Designing a nanobody against a Prevotella TerB family protein

The target is a TerB family tellurite resistance protein from an unclassified Prevotella, possibly a single domain of it. The site is a mostly helical surface with an adjoining loop, where nonpolar side chains lie among charged ones.

Target sequence: MEKIISTVKLMAKTGLFFANCDGNFDKREHDFIEGFLSGIQSVGDIDDELKNDVLDTLNHKYTLDGIVEETQQLIDGFNEDERKAILVTISQFVLKVLSKDKRVDSLERANYEQWKERMGIA

Starting nanobody sequence: QVQLQESGGGLVAAGGSLRLSCAASGNTSLILVIGWYRQAPGKERELVASISFTGKLRYADSVKGRFTISRDNAKNTVYLAMASLKPEDTAVYYCAAPPLDNLPGIDGNPLDNFYWGQGTQVTVSS

Predicted structure:
Amino acid sequence: MEKIISTVKLMAKTGLFFANCDGNFDKREHDFIEGFLSGIQSVGDIDDELKNDVLDTLNHKYTLDGIVEETQQLIDGFNEDERKAILVTISQFVLKVLSKDKRVDSLERANYEQWKERMGIA
Amino acid sequence: QVQLQESGGGLVAAGGSLRLSCAASGNTSLILVIGWYRQAPGKERELVASISFTGKLRYADSVKGRFTISRDNAKNTVYLAMASLKPEDTAVYYCAAPPLDNLPGIDGNPLDNFYWGQGTQVTVSS
């Protein structure tokens, strides 16, 4: 239960970080993440706190180092197979977020590849 | 990686009862919802019932009051209890779960990307 919620929060935060890391806002990427959070809320019958916490918190600041550290903290409680599954899930979600923007941005790509390398997803 | 395995299908007379099981294995901690789907000959797969990680239940209108979905977390198993069965319930029944990044109602992903079981045949004789 709480593992799922923590994973969902990290997926959304990671997606928003990469969507915004070059300073360019894309409404399609933001709408996709908001739709994802609304879907989780609908499936789980969970109040608005999850959605609002993620959206409000990420409006301030996140760094690549910070996302990597938060991801490490999440996966420390899991076994090797679970860690790999969580990392692949987050990675694939981020790719879906980025696919909503047709523009290719070298900073987004470099940060995404660095994140993958630091998390061992290569 | 999530694997789903159905069991409990068979032939039953109209008005009878049957209980299907869906055993989940692999990385089940990332499963947000498990659903039962069915496909009758010549028709599309349709949702029959689902149960979320918080216990939220959904049923197709055609099975409300006759079917009950439940879960045993200790066994990672979801059940579909079917009562008052009708010939039109005849179908292959599948359990399925979306990957966490491909939930129902989220943009662009078809049911084909779900984790699916192999299916179990239910045949209701008139």
């Amino acid at each position: 239960m709480e593992k799922i919620i923590s994973t969902v929060k990290l997926m959304a935060k990671t997606g928003l970080f990469f969507a915004n890391c070059d300073g360019n806002f894309d409404k399609r990427e933001h709408d996709f993440i908001e739709g994802f959070l609304s879907g989780i809320q609908s499936v789980g019958d969970i109040d608005d706190e999850l959605k609002n916490d993620v959206l409000d918190t990420l409006n301030h600041k996140y760094t690549l180092d910070g996302i990597v550290e938060e991801t490490q903290q999440l996966i420390d409680g899991f076994n090797e197979d679970e860690r790999k599954a969580i990392l692949v899930t987050i990675s694939q979600f981020v790719l879906k977020v980025l696919s909503k923007d047709k523009r290719v941005d070298s900073l987004e790509r470099a940060n995404y590849e660095q994140w993958k390398e630091r998390m061992g997803i290569a | 990686q999530v694997q789903l395995q159905e069991s409990g299908g068979g032939l039953v007379a109209a008005g009878g009862s049957l209980r299907l099981s869906c055993a989940a294995s692999g990385n089940t901690s990332l499963i947000l919802v498990i659903g039962w789907y069915r496909q009758a000959p010549g028709k599309e797969r349709e949702l029959v019932a689902s149960i979320s990680f918080t216990g939220k239940l959904r049923y197709a209108d055609s099975v409300k009051g006759r079917f009950t979905i439940s879960r045993d977390n200790a066994k990672n198993t979801v059940y579909l209890a079917m009562a008052s069965l009708k010939p039109e319930d005849t179908a292959v029944y599948y359990c399925a779960a979306p990957p966490l990044d491909n939930l129902p109602g989220i943009d662009g992903n078809p049911l084909d990307n779900f984790y699916w079981g192999q299916g179990t045949q239910v045949t209701v004789s008139s």

Every structure and binding verdict here comes from computation, not experiment. Numbering runs sequentially along each chain and follows no antibody scheme.

At the start, the binder's first recognition loop, CDR1, sets Leu30 and Leu32 against the target's helices. CDR2 puts Phe53 on target Met1, Ile4, Ile5 and Gly44, and forms hydrogen bonds along target Ser42 to Gly44. CDR3 rests Leu100 on target Thr7, Val8 and Met11, and pairs Asp101 with target Lys96. Each variant is built from and compared with the best design so far, called the working design.

1. Do N27E, L32Y, T54I and L100Y together damage binding? They do; predicted binding suffers greatly. Binder Leu32 and Leu100 had fitted against nonpolar target residues, including Ile40 and Met11 respectively. Larger, more polar tyrosines may fit poorly there, but the variant has no reliable pose, and no single change can be blamed.

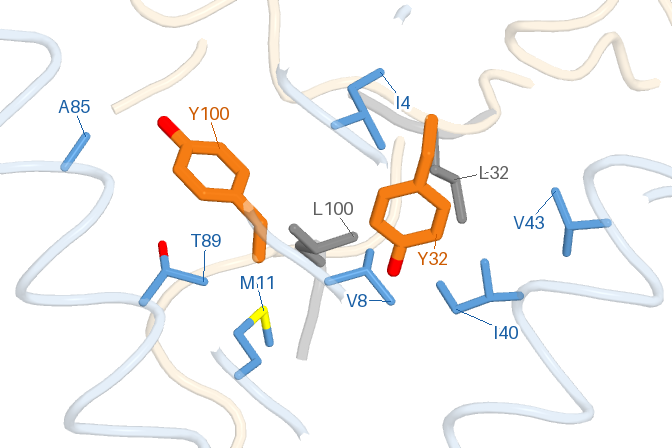
L100Y and L32Y are laid onto the earlier pose, with old side chains gray, new ones orange and target residues, including Ile4, Met11 and Ile40, blue. Dashes in these pictures mark polar contacts in a single prediction; a bond that most other predictions lack is treated as absent in the text.

2. Would one expect the S52A variant to bind less well than the working design? No; one would expect better binding. In CDR2, Ser52 gives up a hydrogen bond to the backbone of target Val43, and alanine packs against that residue instead. Binder Arg58 gains a bond to the same backbone, which may make the serine hydroxyl dispensable. S52A is carried forward.

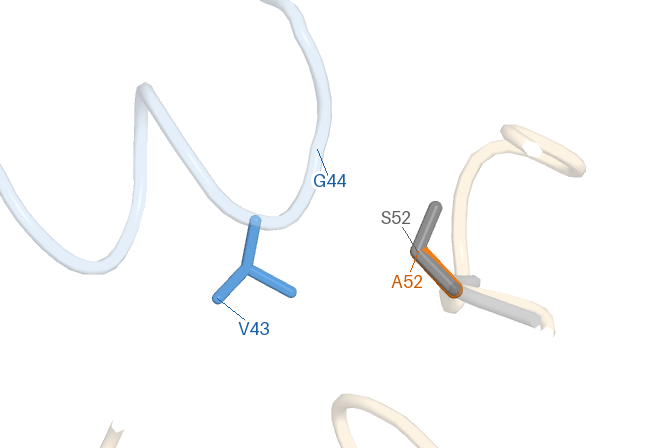
S52A is shown beside target Val43 and Gly44.

3. What is the predicted effect of P104L on binding? Negative. Neither residue holds a steady target contact from this CDR3 position, so local packing does not explain the result. The losses lie in CDR2, including the salt bridge from binder Lys56 to target Asp45, which suggests an indirect effect.

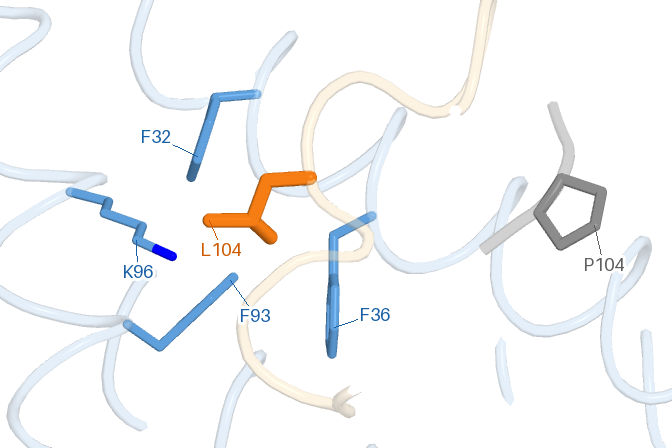
P104L is shown near target Phe36 and Phe93, with the old binder laid onto the new pose.

4. Is the variant with L32W, T54S, K56Y and L100Y a gain, a loss or neutral for binding? A large predicted loss. No dependable pose emerges. Tyrosine cannot supply the charge that binder Lys56 offered target Asp45, and bulky rings replacing the two leucines may crowd target Ile40 and Met11.

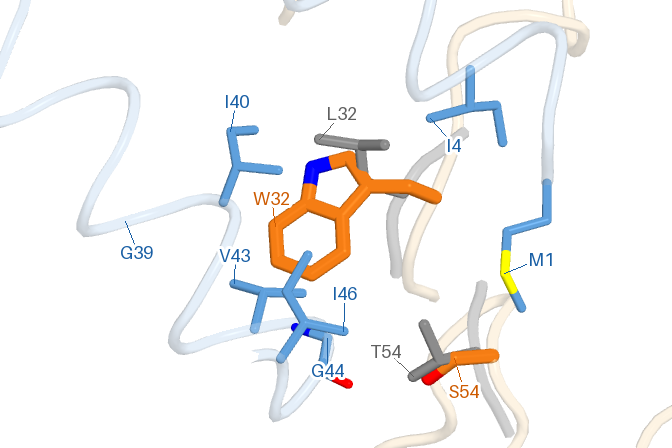
L32W and T54S are laid onto the earlier pose near target Ile4, Ile40 and Gly44.

5. Do L32M, F53L, L100N and D107K harm binding? They do; modelled binding falls sharply. Binder Phe53 loses the ring that covered target Met1, Ile4 and Ile5, while a polar amide replaces the leucine beside target Met11. Poorer nonpolar packing is plausible, though the variant cannot be placed with confidence.

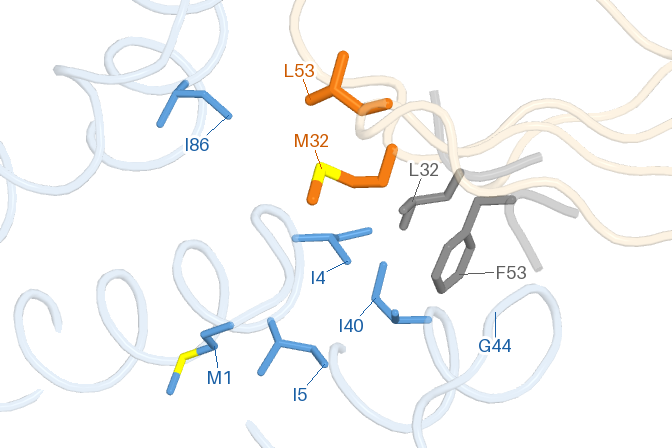
L32M and F53L are shown with target Met1, Ile4, Ile5 and Ile40.

6. Would one anticipate weaker binding with S29R, L32I, F53R and T54N? Yes, much weaker binding is predicted. Binder Ser29 only grazed the target, but Phe53 lay on a hydrophobic patch where arginine's charge could be costly to bury. Without a trustworthy pose, that remains an inference.

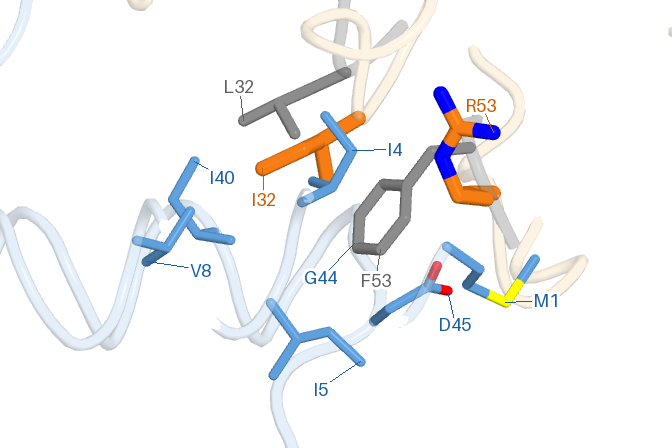
F53R and L32I appear beside target Ile4, Ile5, Ile40 and Gly44.

7. What effect do N27D, L32G, F53M and K56T have on predicted binding? A strongly negative one. Glycine removes the binder side chain that met target Ile4 and Ile40, and threonine cannot keep the salt bridge to target Asp45. Both may matter, but the new contacts are too uncertain to read.

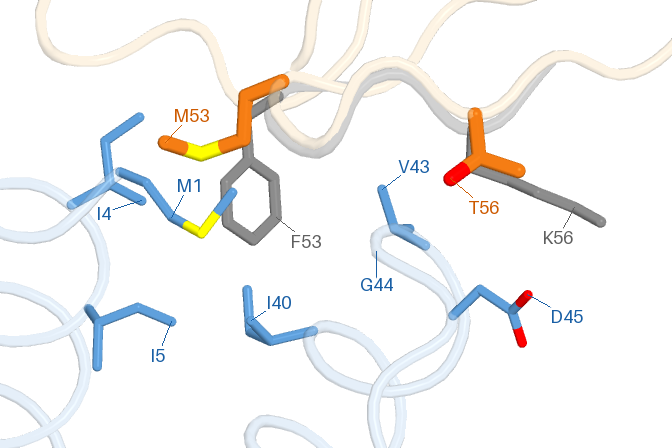
F53M and K56T are overlaid on the earlier pose near target Ile4, Gly44 and Asp45.

8. Do S29A, F53L, T54I and D107L amount to a gain, a loss or neither? A heavy loss in computed binding. Binder Phe53 and Thr54 both touched target Met1 and Gly44, with Thr54 hydrogen bonding to the glycine's backbone. Leucine offers less surface and isoleucine has no hydroxyl, so this grip may loosen, although no reliable pose shows it.

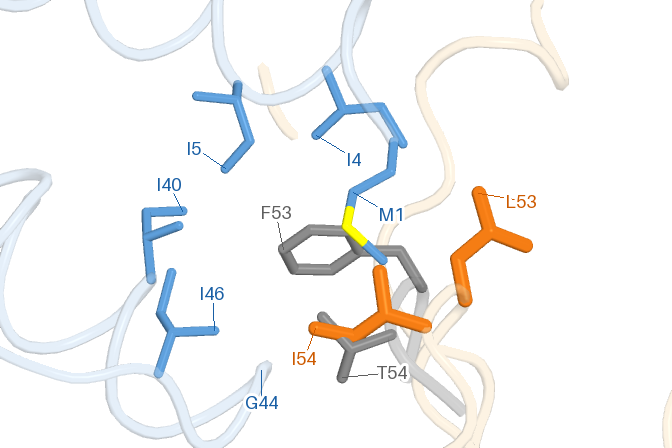
T54I and F53L are placed on the earlier pose beside target Met1, Ile5 and Gly44.

9. Is binding damaged by S29V, I31L, N102R and P104A? It is; predicted binding suffers badly. Binder Val29 gains packing on target Phe78 and Ile86, as does binder Ala104 on target Phe32 and Phe36. However, binder Arg58 loses its bonds to the backbone of target Ser42 and Val43, and binder Ile106 leaves target Phe36. These losses may outweigh the added packing.

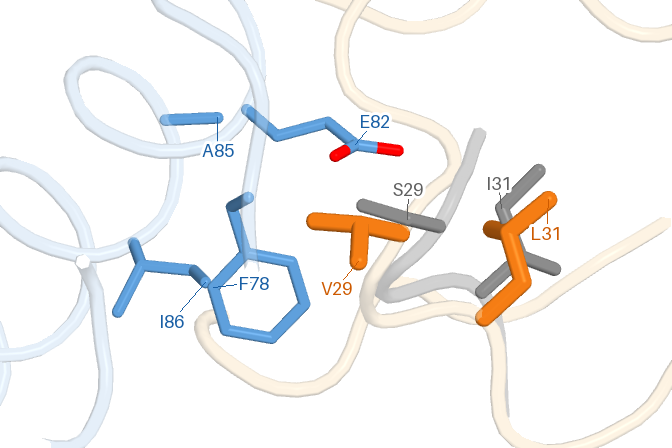
S29V and I31L are shown with target Phe78, Glu82, Ala85 and Ile86.

10. Should the variant with S29N, L32F, T54L and R58F bind less well? Yes, weaker binding is expected. In CDR1, Asn29 gains a hydrogen bond to target Glu82, and the new phenylalanine extends to target Val43 and Gly44. Yet binder positions 54 and 58 lose their bonds to the target backbone, and Lys56 trades its salt bridge for a backbone bond. The polar contacts of CDR2 seem hard to replace.

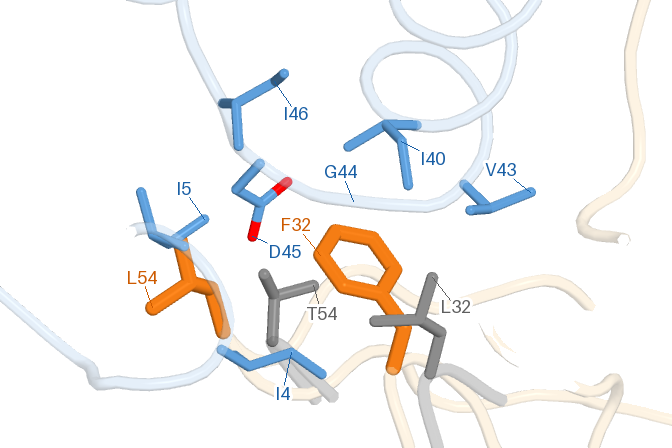
L32F and T54L appear with target Ile40, Val43, Gly44 and Asp45.

11. What is the computed effect of R58K, I106P, D107S and P110I on binding? Negative. None of the new residues touches the target steadily. Lysine keeps the charge of binder Arg58 but not its backbone hydrogen bonds, and proline drops the packing of binder Ile106 on target Phe36 and Gly39. Either loss could contribute.

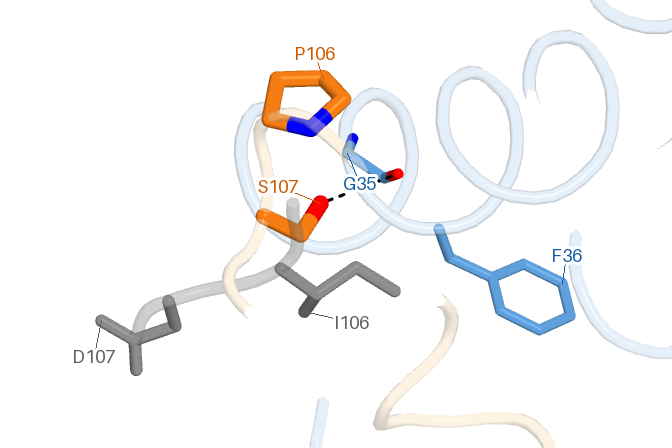
I106P and D107S are shown near target Gly35 and Phe36, with the old binder laid onto the new pose.

12. Which describes K56R, R58K, N102G and D107S: gain, loss or neutral? Loss, and a large one, in predicted binding. The two CDR3 residues only brushed the target, whereas binder Lys56 and Arg58 held target Asp45 and the nearby backbone. Swapping them preserves charge but may spoil geometry; no firm pose is available to check.

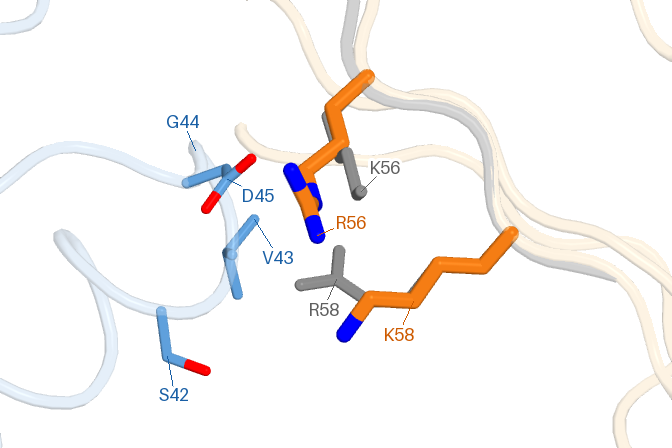
K56R and R58K are laid onto the earlier pose beside target Ser42, Val43 and Asp45.

13. Does L100Q damage binding? It does; predicted binding drops steeply. Binder Leu100 packed against target Met11 and Thr89, whereas glutamine finds no lasting contact. The pose shifts, and binder Leu30, Lys56 and Arg58 lose contacts too. This isolated change suggests that the leucine is a hydrophobic anchor that helps seat the other loops.

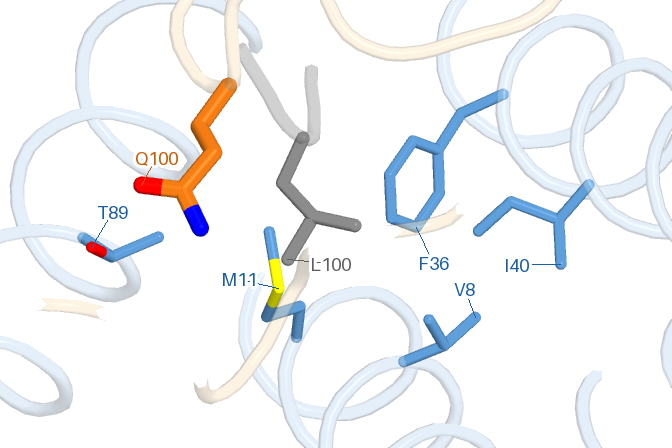
L100Q is shown among target Val8, Met11, Phe36, Ile40 and Thr89.

14. Would one anticipate poorer binding from P98L, D101I, P104L and G108D? No; better binding is predicted. Binder Leu98 reaches target Val43, and binder Ile101 exchanges a salt bridge with target Lys96 for packing on target Thr89 and Gln92. Binder Leu104 meets target Phe36, Gln92 and Phe93, while Asp108 has no steady partner. Since P104L alone was unfavorable, its fit probably depends on the accompanying CDR3 changes. All four join the working design.

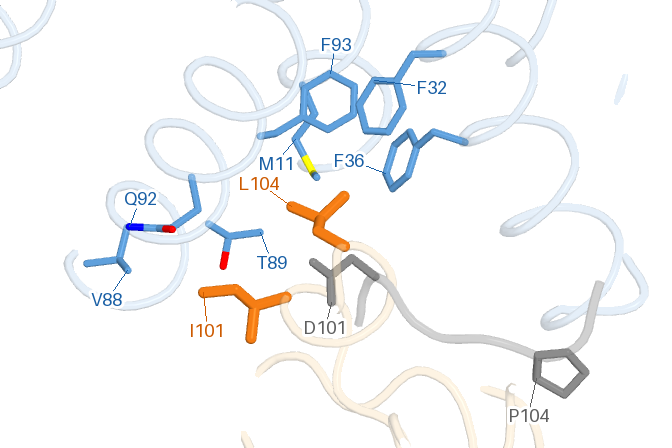
P104L and D101I appear near target Phe36, Thr89, Gln92 and Phe93, with the old binder laid onto the new pose.

15. How does L30P affect modelled binding? Negatively. In CDR1, Leu30 spanned target Lys3, Ala85 and Ile86, whereas proline packs only on target Ile4. Binder Leu32 and Ala52 also lose some packing. Proline's short, constrained ring probably cannot bridge the helices as leucine does.

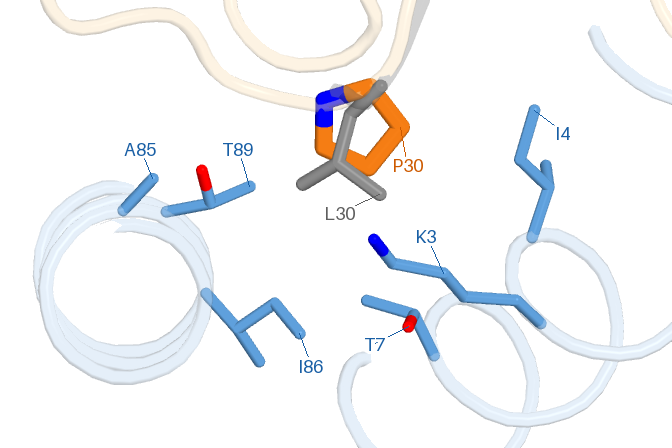
L30P is shown with target Lys3, Ile4, Ala85 and Ile86.

16. Are S29A, V33G, F53R and L98R together a gain, a loss or neutral? A large loss in predicted binding. Both arginines engage target Asp45, binder Arg53 through a bond to its backbone and Arg98 through a salt bridge. However, binder positions 33 and 98 release target Val43, and position 53 abandons much of its hydrophobic patch. The new polar contacts apparently do not repay that packing.

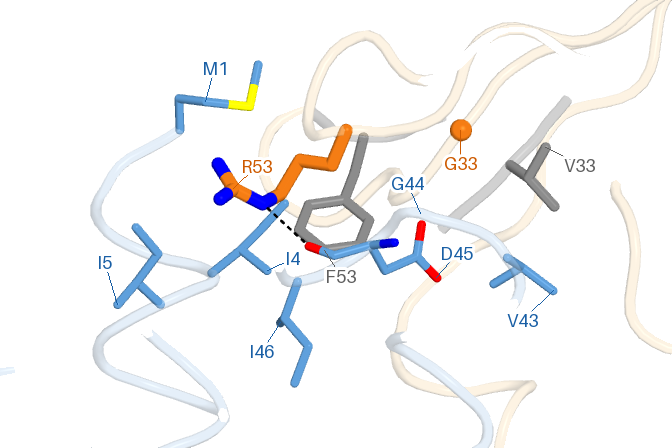
F53R and V33G appear beside target Ile4, Val43, Gly44 and Asp45.

17. Do L32A, T54R, L100Y and L103F impair binding? They do; computed binding is far weaker. Binder Leu100 had nestled among target Thr7, Val8, Met11, Phe36 and Thr89, with binder Leu103 on target Phe36 and Ile40. Aromatic replacements may overfill this space, while alanine may fall short of target Ile40. No convincing pose settles the matter.

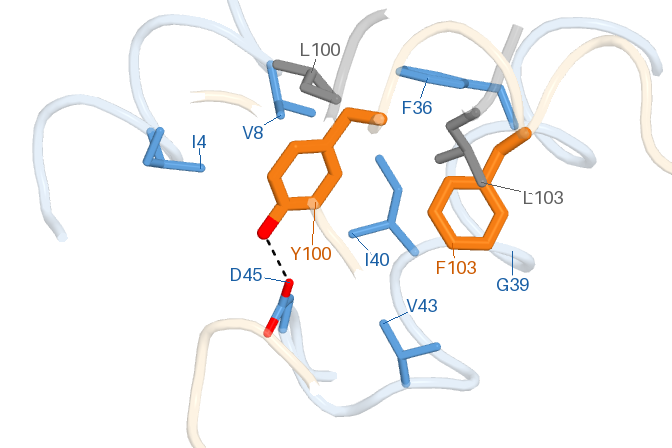
L100Y and L103F are shown with target Val8, Phe36, Ile40 and Val43.

18. Would one expect L57T, G105R, I106N and P110L to weaken binding? No; stronger binding is expected. None of the replaced residues had a steady target contact in the working design. Now binder Asn106 just brushes target Lys96, and binder Leu110 grazes target Val43, too little to explain the gain. All four changes are kept.

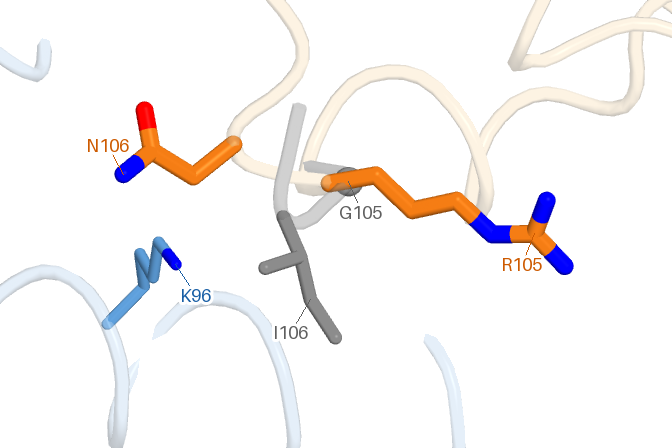
I106N and G105R are shown near target Lys96.

The best design overall is variant 18, which is predicted to bind far better than the start and has a confidently modelled interface. It carries S52A, L57T, P98L, D101I, P104L, G105R, I106N, G108D and P110L.

Final nanobody sequence: QVQLQESGGGLVAAGGSLRLSCAASGNTSLILVIGWYRQAPGKERELVASIAFTGKTRYADSVKGRFTISRDNAKNTVYLAMASLKPEDTAVYYCAALPLINLLRNDDNLLDNFYWGQGTQVTVSS

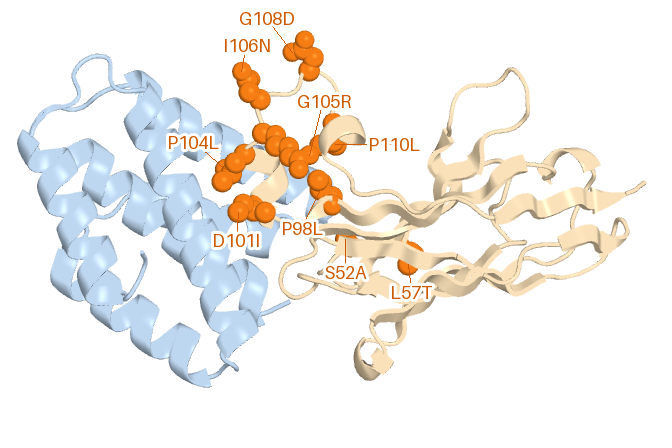
The final complex shows the target in pale blue and the binder in pale orange, with side chains that differ from the start as orange spheres.

For this target, the predictions favor broad aliphatic packing from CDR3. Binder Leu100, against target Met11 and its neighbors, has the clearest support. Around it, binder Leu98, Ile101, Leu103 and Leu104 cover target Phe36, Ile40, Val43, Thr89, Gln92 and Phe93, though Leu104 is favored only as part of a group. In CDR1, Leu30 bridges helices, while Leu32 and Val33 rest on target Val43.

In CDR2, the favored pattern is a small Ala52, an aromatic Phe53 on the target's N-terminal patch, and polar Thr54, Lys56 and Arg58 directed at the target backbone from Ser42 to Asp45 and at that aspartate's charge.

The predictions argue directly against glutamine at binder position 100 and proline at 30. More tentatively, because these changes came in groups, they discourage tyrosine at 100, replacing Leu32 or Phe53, putting charge on the hydrophobic patches and disturbing the hydrogen bond donors at 54, 56 and 58.